The target was a YceI family protein from Roseobacteraceae.

Target sequence: MALGIGQSLGLYRSDTGQTTAALESVASDWTVQSGQIGIAVTQFGSQTNGSFSDWTSAITFDETAKTGSVTTTINIASLSIGSVTSQALGAEYFDAATHPTAIYEGQISHIEADQYASTGTLTLKGQSIPVEFTFDLTIVDGLATMSGTTRLDRTDFGIGAADEGTLGFGVDVSLNLTAAR

The starting binder was a helical, 75-residue minibinder: DKIYSKEEIQAIGFPMFDVLRKLMKKNGGKHKKEYKKLQEKFKKKLGNMTKKDLKEMLEEFEKLAEEMLKDAKKQ

This is the structural model for those sequences.
Amino acid sequence: MALGIGQSLGLYRSDTGQTTAALESVASDWTVQSGQIGIAVTQFGSQTNGSFSDWTSAITFDETAKTGSVTTTINIASLSIGSVTSQALGAEYFDAATHPTAIYEGQISHIEADQYASTGTLTLKGQSIPVEFTFDLTIVDGLATMSGTTRLDRTDFGIGAADEGTLGFGVDVSLNLTAAR
Amino acid sequence: DKIYSKEEIQAIGFPMFDVLRKLMKKNGGKHKKEYKKLQEKFKKKLGNMTKKDLKEMLEEFEKLAEEMLKDAKKQ
């Protein structure tokens, strides 16, 4: 019936002679219609921005209870972070050849008004680290609009050397999406 | 004179310091002070680096890499 968002996003990939496996679509209570996962990190003290173009989210959310769960899978090879993309996918950083996906699994709870939290675990480059993520969520006529940011420490995952002067330890992660039931 | 963009210099610098870190691993961590000084010079010139500045930075990188390599061969 419905086409998965991952299929649409998977059509955008590098064609530089590489075969990149796109994520398969997933069945979900709420279906993502649009969205962006972005990262921001400092290189030599100046901000650099990137994004992942191939990711899926399986979302269950009860509007009455204001609770739910999420499983988000990210195709690491779908990263675009400007001119340093090849280095970022390499063995010292994300090591996409060995660790092709990141997976976040979280439980959603309500804080107040439009503010929610997701408490869960991010598995990235073979390390599983607890991650709490607060976000804004509004639902109007069956369309959910979500946005949130969190800050991770890349050294918890062994991504790059512990050398803050070249690449900052903190990575700001943003997620914006719309979803329908 | 051309002023290199932040992005151009970040793309040049990122692999340079990766090379130096690998050499420091092989030489037992020697020259860490010189590594950090070069790193700070790079940060201070980001966004305002001329062709002359870049040439000087590359010469400092080469000298430091040679010193680190010499120490790594003694191990």

The site was built largely from target loops, which presented the aromatics Phe44 and Tyr93, the acids Glu92 and Asp163, and the smaller Ser83, Val84 and Thr166. Strand residues Gln43 and Ser46 and helical Gln87 also contributed. The binder met this surface mainly with its first two helices.

All structures and outcomes here were computed predictions, not laboratory measurements. Each design was built on and compared with the template, the best binder up to that point.

## Design 1: I3L

The predicted effect of I3L on binding was neutral. Neither isoleucine nor leucine at this binder loop position made steady contact with the target, and the template was kept.

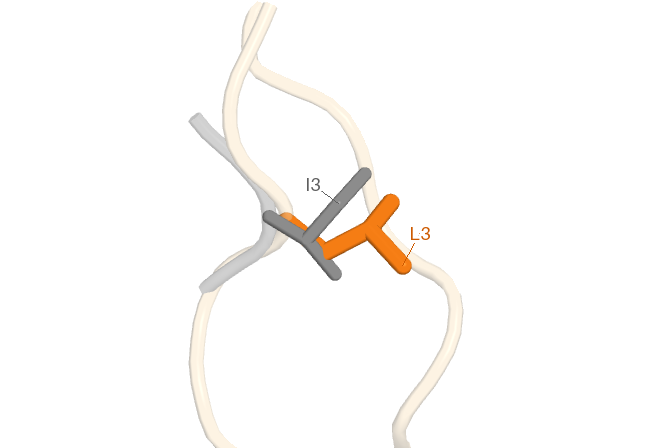
I3L is shown with no target residue near enough to draw; in the close-ups, old side chains are gray, new ones orange and target residues blue. Throughout, dashed lines are the polar contacts of just the one model drawn; some don't hold up in repeat predictions, and the text doesn't count them.

## Design 2: F14N

With F14N, the binder was predicted to bind more weakly than the template. Phe14, in helix 1, had packed against the target's Val84, Gln87, Tyr93, Thr166 and Leu167. The asparagine variant could not be placed reliably, but a small polar amide probably suited this largely nonpolar patch poorly. Phe14 stayed.

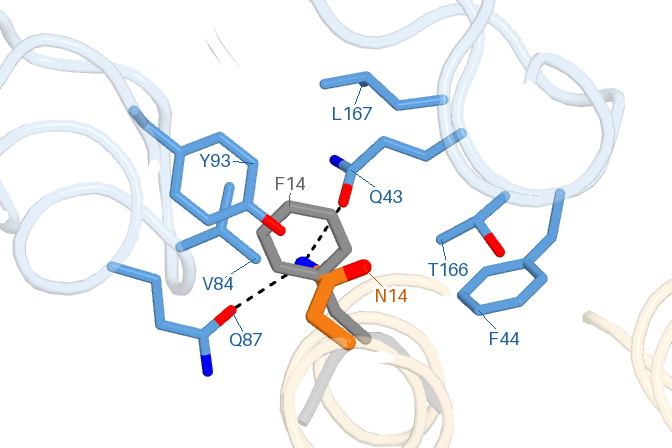
F14N is shown with the target's Val84, Gln87, Tyr93, Thr166 and Leu167.

## Design 3: E7Q

Predicted affinity for the E7Q variant stayed about the same. Both side chains at this helix 1 position only grazed the target's Ser83, so the charge seemed to matter little. Glu7 was retained.

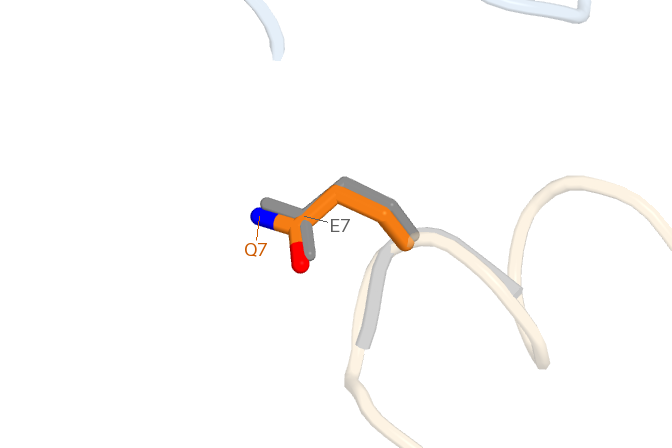
E7Q is shown with no target residue within drawing range.

## Design 4: Q10R/D18A/L46Y

Were the binder to take on Q10R/D18A/L46Y, the expected result would be a loss of binding. In helix 1, Gln10 had hydrogen-bonded to the target backbone at Gln43 and Ser46, whereas arginine bonded to Gln43, Thr48, Ser83 and the Ile81 backbone. Loop residue Tyr46 kept leucine's contact with the target's Phe44 and added Ser46.

Ala18, also in helix 1, removed a negative charge near the target's Glu92 but gave up a hydrogen bond and packing with Tyr93. That loss may have outweighed the new contacts, though no substitution was tested alone. None was kept.

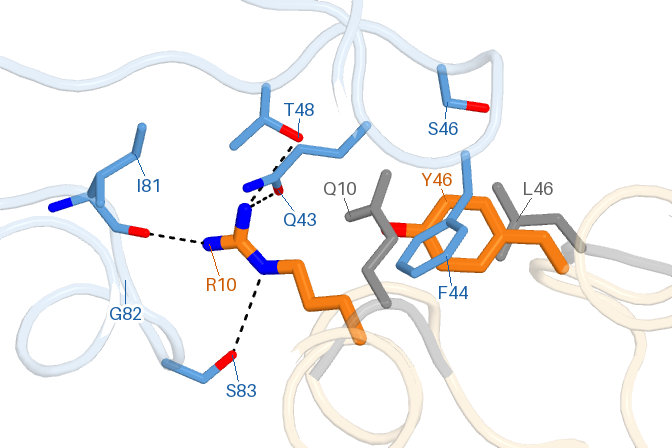
Q10R and L46Y are shown with the target's Gln43, Phe44, Ser46, Thr48 and Ser83.

## Design 5: Q39I/K43V/L46A

Carrying Q39I/K43V/L46A, the modelled complex appeared less stable than the template's. In helix 2, Ile39 packed on the target's Gly165 and Thr166 but could not replace glutamine's hydrogen bonds to Asp163 and Thr166. Val43 still met the target's Phe44, while Ala46 hardly reached it. Lost polar bonds and thinner packing were both plausible causes, and the template stood.

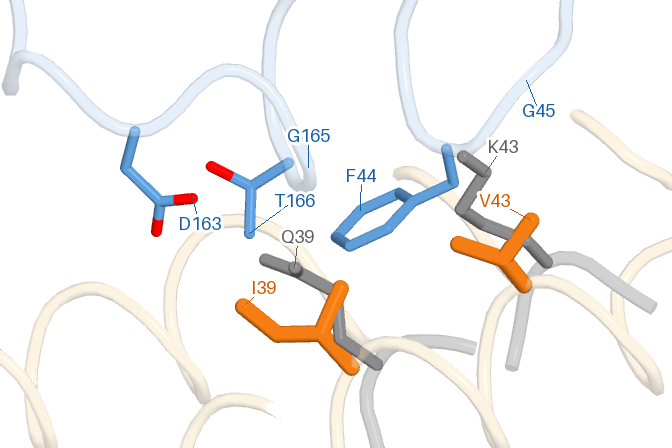
Q39I and K43V are shown with the target's Phe44, Asp163, Gly165 and Thr166.

## Design 6: F17A

The computed effect of F17A on binding was unfavorable. Phe17, in helix 1, had rested against the target's Phe44, whereas alanine touched Thr166 instead. A methyl group was apparently too short to cover the aromatic ring, and the substitution was dropped.

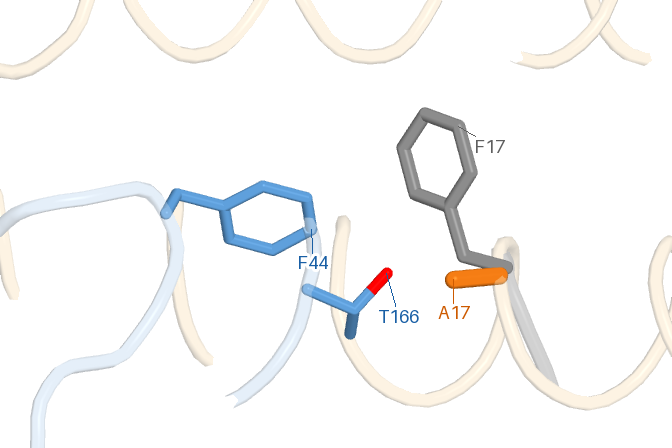
F17A is shown with the target's Phe44 and Thr166, the old binder overlaid on the new pose.

## Design 7: I12V/F14L/P15D

The I12V/F14L/P15D binder was predicted to bind more strongly than the template. All three substitutions lay in helix 1, and position 12 made no steady target contact before or after. Leu14 kept the packing on the target's Val84, Gln87 and Tyr93 but lost Thr166 and Leu167. Unlike proline, Asp15 engaged Gln87, with both packing and a hydrogen bond, and the binder's Ala11 backbone also bonded to Gln87.

Removing proline may also have steadied the helix, although credit could not be assigned to one change. Despite lost hydrogen bonds from binder Arg21 to Tyr93 and binder Tyr35 to Thr166, this design became the template.

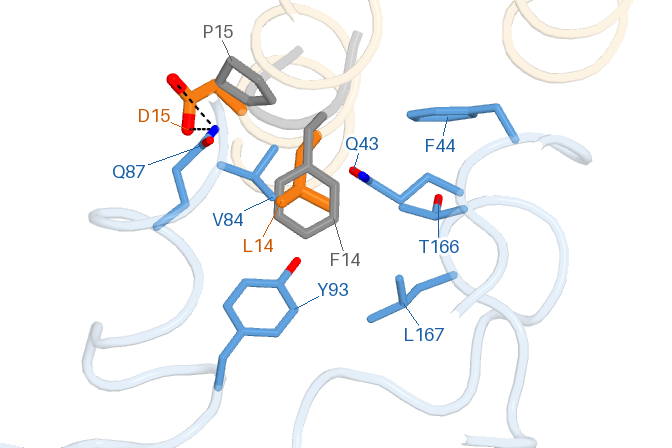
F14L and P15D are shown with the target's Val84, Gln87, Tyr93, Thr166 and Leu167.

## Design 8: Q10L

Predicted affinity for the Q10L variant went up. Leucine gave up glutamine's hydrogen bonds to the target backbone but still packed on Gln43, and the binder's Glu7 gained a backbone hydrogen bond to Ser83. Burying a polar group costs it its bonds to water, so nonpolar packing may have been the better trade here. Leu10 joined the template.

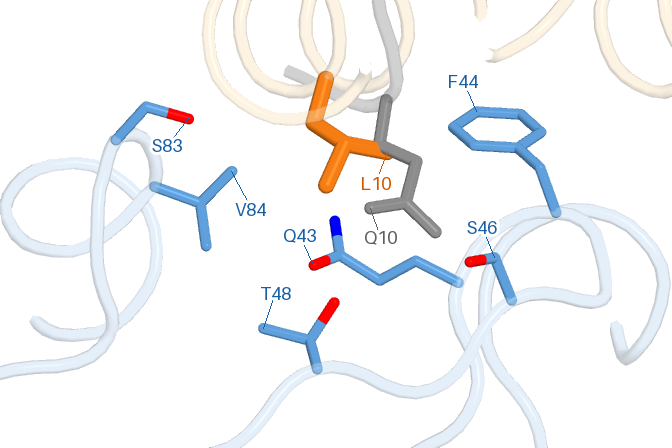
Q10L is shown with the target's Gln43, Phe44, Ser46, Ser83 and Val84.

## Design 9: A11K/Q39R/E40D

Adopting A11K/Q39R/E40D was expected to cause a large loss of binding. Lys11 kept the backbone bond to the target's Gln87 and added packing on Ser83. Arg39 exchanged glutamine's hydrogen bonds for a salt bridge with Asp163 and packed on Phe44, Gly165 and Thr166. Position 40, in helix 2, remained out of steady contact. These contacts did not explain so large a drop, and the design was discarded.

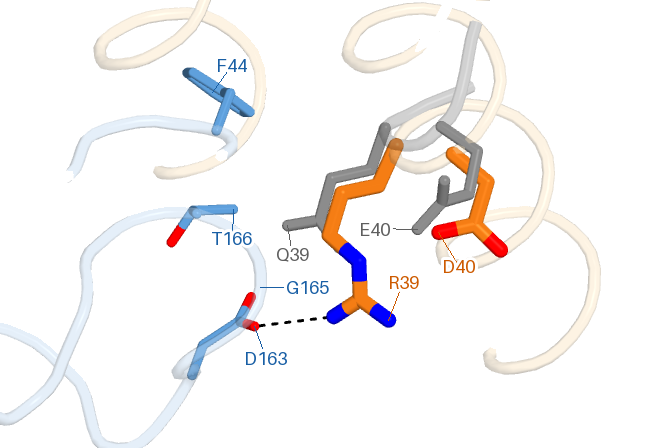
Q39R and E40D are shown with the target's Phe44, Asp163, Gly165 and Thr166.

## Design 10: D18Y/Q39L/F42V

With D18Y/Q39L/F42V, the computed complex looked less stable than the template's. Tyr18 reached the target's Leu11, Tyr12 and Glu92 but lost aspartate's contacts with Tyr93, from which the binder's Leu14 also withdrew. Leu39 packed on Phe44 and Gly165 without glutamine's hydrogen bonds, and Val42, in helix 2, offered Phe44 a smaller side chain. The design was not kept; losses at Tyr93 and Asp163 may both have contributed.

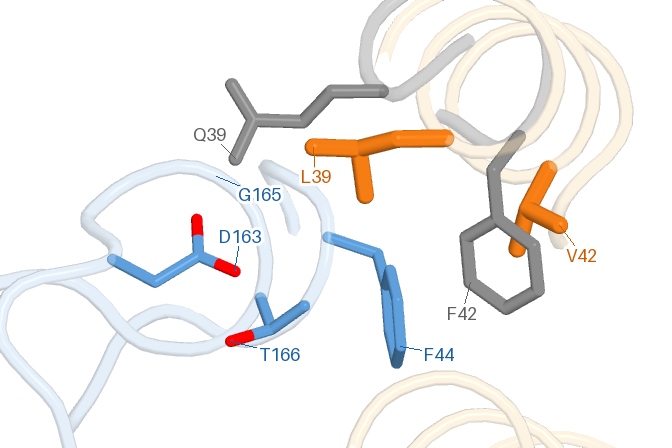
Q39L and F42V are shown with the target's Phe44, Asp163, Gly165 and Thr166.

## Design 11: E7M/L10V/F42Y

The predicted effect of E7M/L10V/F42Y was strongly unfavorable. In the template, Glu7 had bonded to the target's Ser83, Leu10 had packed on Gln43, and Phe42 on Phe44. The variant had no dependable pose, so the cause was unresolved, though valine is shorter than leucine and less suited to helices. The template was unchanged.

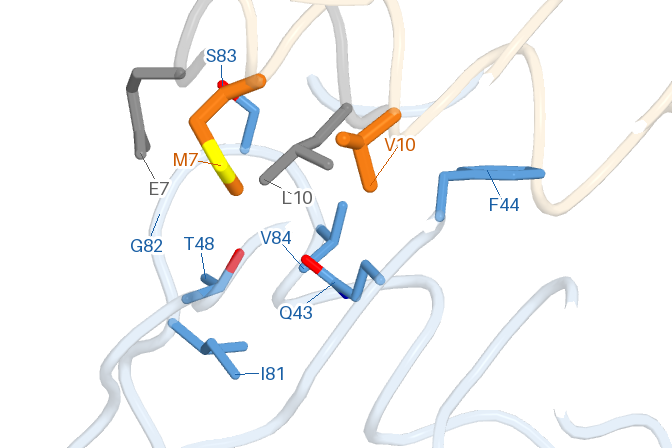
E7M and L10V are shown with the target's Gln43, Phe44, Gly82, Ser83 and Val84.

## Design 12: A11M

The A11M binder was modelled as binding more weakly than the template. Both residues bonded to the target's Gln87 through the backbone, so the contacts offered no explanation. A long side chain may have crowded this close approach of helix 1, which would also fit the earlier Lys11 design. Ala11 stayed.

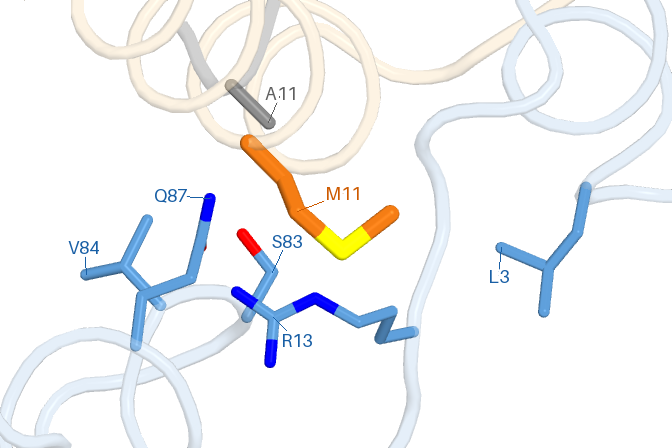
A11M is shown with the target's Ser83, Val84 and Gln87.

## Design 13: L58K

Predicted affinity for L58K was essentially unchanged. This helix 3 position made no steady target contact as leucine or lysine, and the substitution was not carried forward.

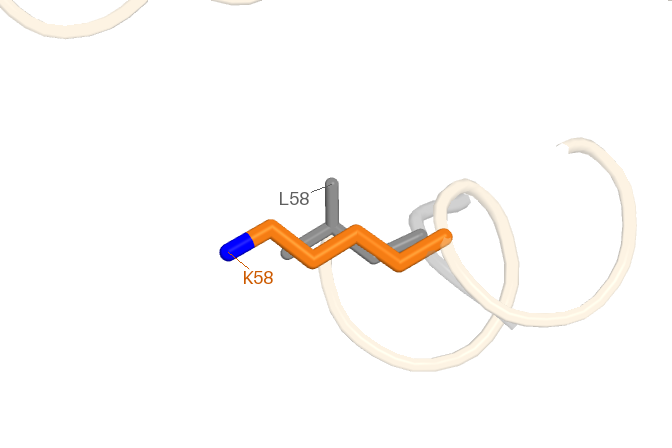
L58K is shown with no target residue close enough to appear.

## Design 14: D15G/F17V/R21T

Introducing D15G/F17V/R21T was expected to weaken binding greatly. In the template's helix 1, Asp15 had bonded to the target's Gln87, Phe17 had packed on Phe44, and Arg21 had formed salt bridges with Glu92 and Asp163. The variant's placement was too uncertain to interpret. All three replacements were shorter and less helix-favoring, which may have harmed both contacts and fold. None was retained.

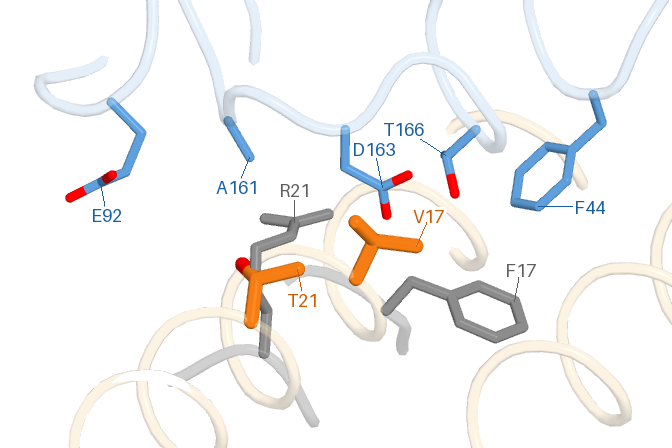
R21T and F17V are shown with the target's Phe44, Glu92, Ala161, Asp163 and Thr166.

## Design 15: F17M

Carrying F17M, the predicted complex appeared more stable than the template's. Methionine kept the packing on the target's Phe44 and added Thr166, while the binder's Lys6 regained contact with Ser46. Its long, flexible side chain seemed to span two surfaces that phenylalanine and alanine had each reached only singly. Met17 was kept.

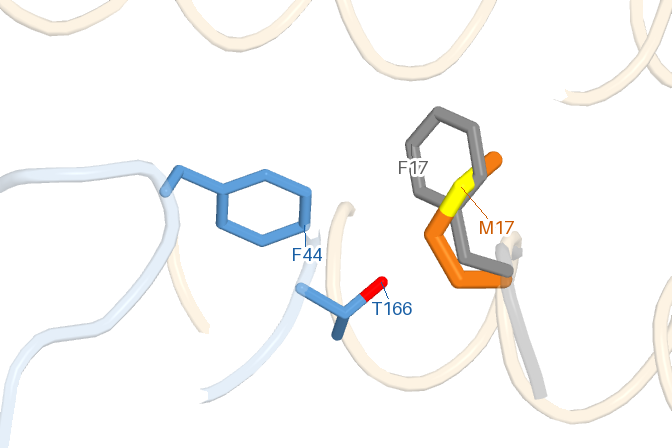
F17M is shown with the target's Phe44 and Thr166.

## What the predictions favored

The best design overall carried Q10L/I12V/F14L/P15D/F17M. Its interface was modelled with confidence, and its predicted binding was far better than the starting binder's.

Final sequence: DKIYSKEEILAVGLDMMDVLRKLMKKNGGKHKKEYKKLQEKFKKKLGNMTKKDLKEMLEEFEKLAEEMLKDAKKQ

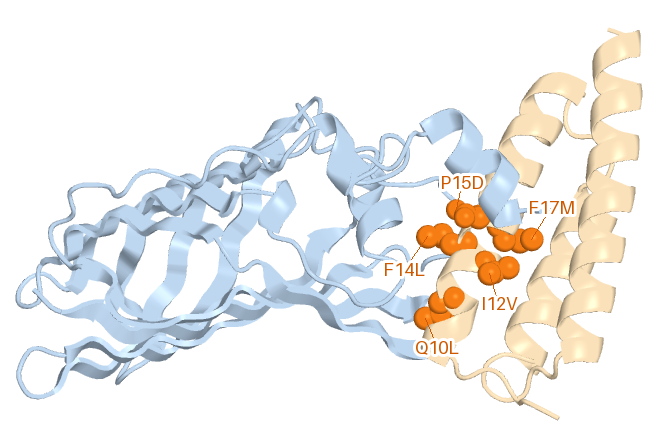
The final complex is shown with the target pale blue, the binder pale orange and the substituted side chains as orange spheres.

The predictions favored a nonpolar face on binder helix 1: leucine at 10 against the target's Gln43, a sizeable hydrophobe at 14 against Val84 and Tyr93, and methionine at 17 between Phe44 and Thr166. Binder Phe42 and Lys43 also packed on Phe44, and position 11 did best as alanine.

Polar groups completed the favored interface. Binder Asp15 bonded to the target's Gln87, Asp18 to Tyr93, Arg21 and Tyr35 to Asp163, and Gln39 to Asp163 and Thr166. Every design replacing Asp18, Arg21 or Gln39 was predicted to bind worse, though always alongside other substitutions. The predictions argued against a small polar residue at 14, a short one at 17 and a long one at 11, and showed no benefit from the single substitutions made away from the interface.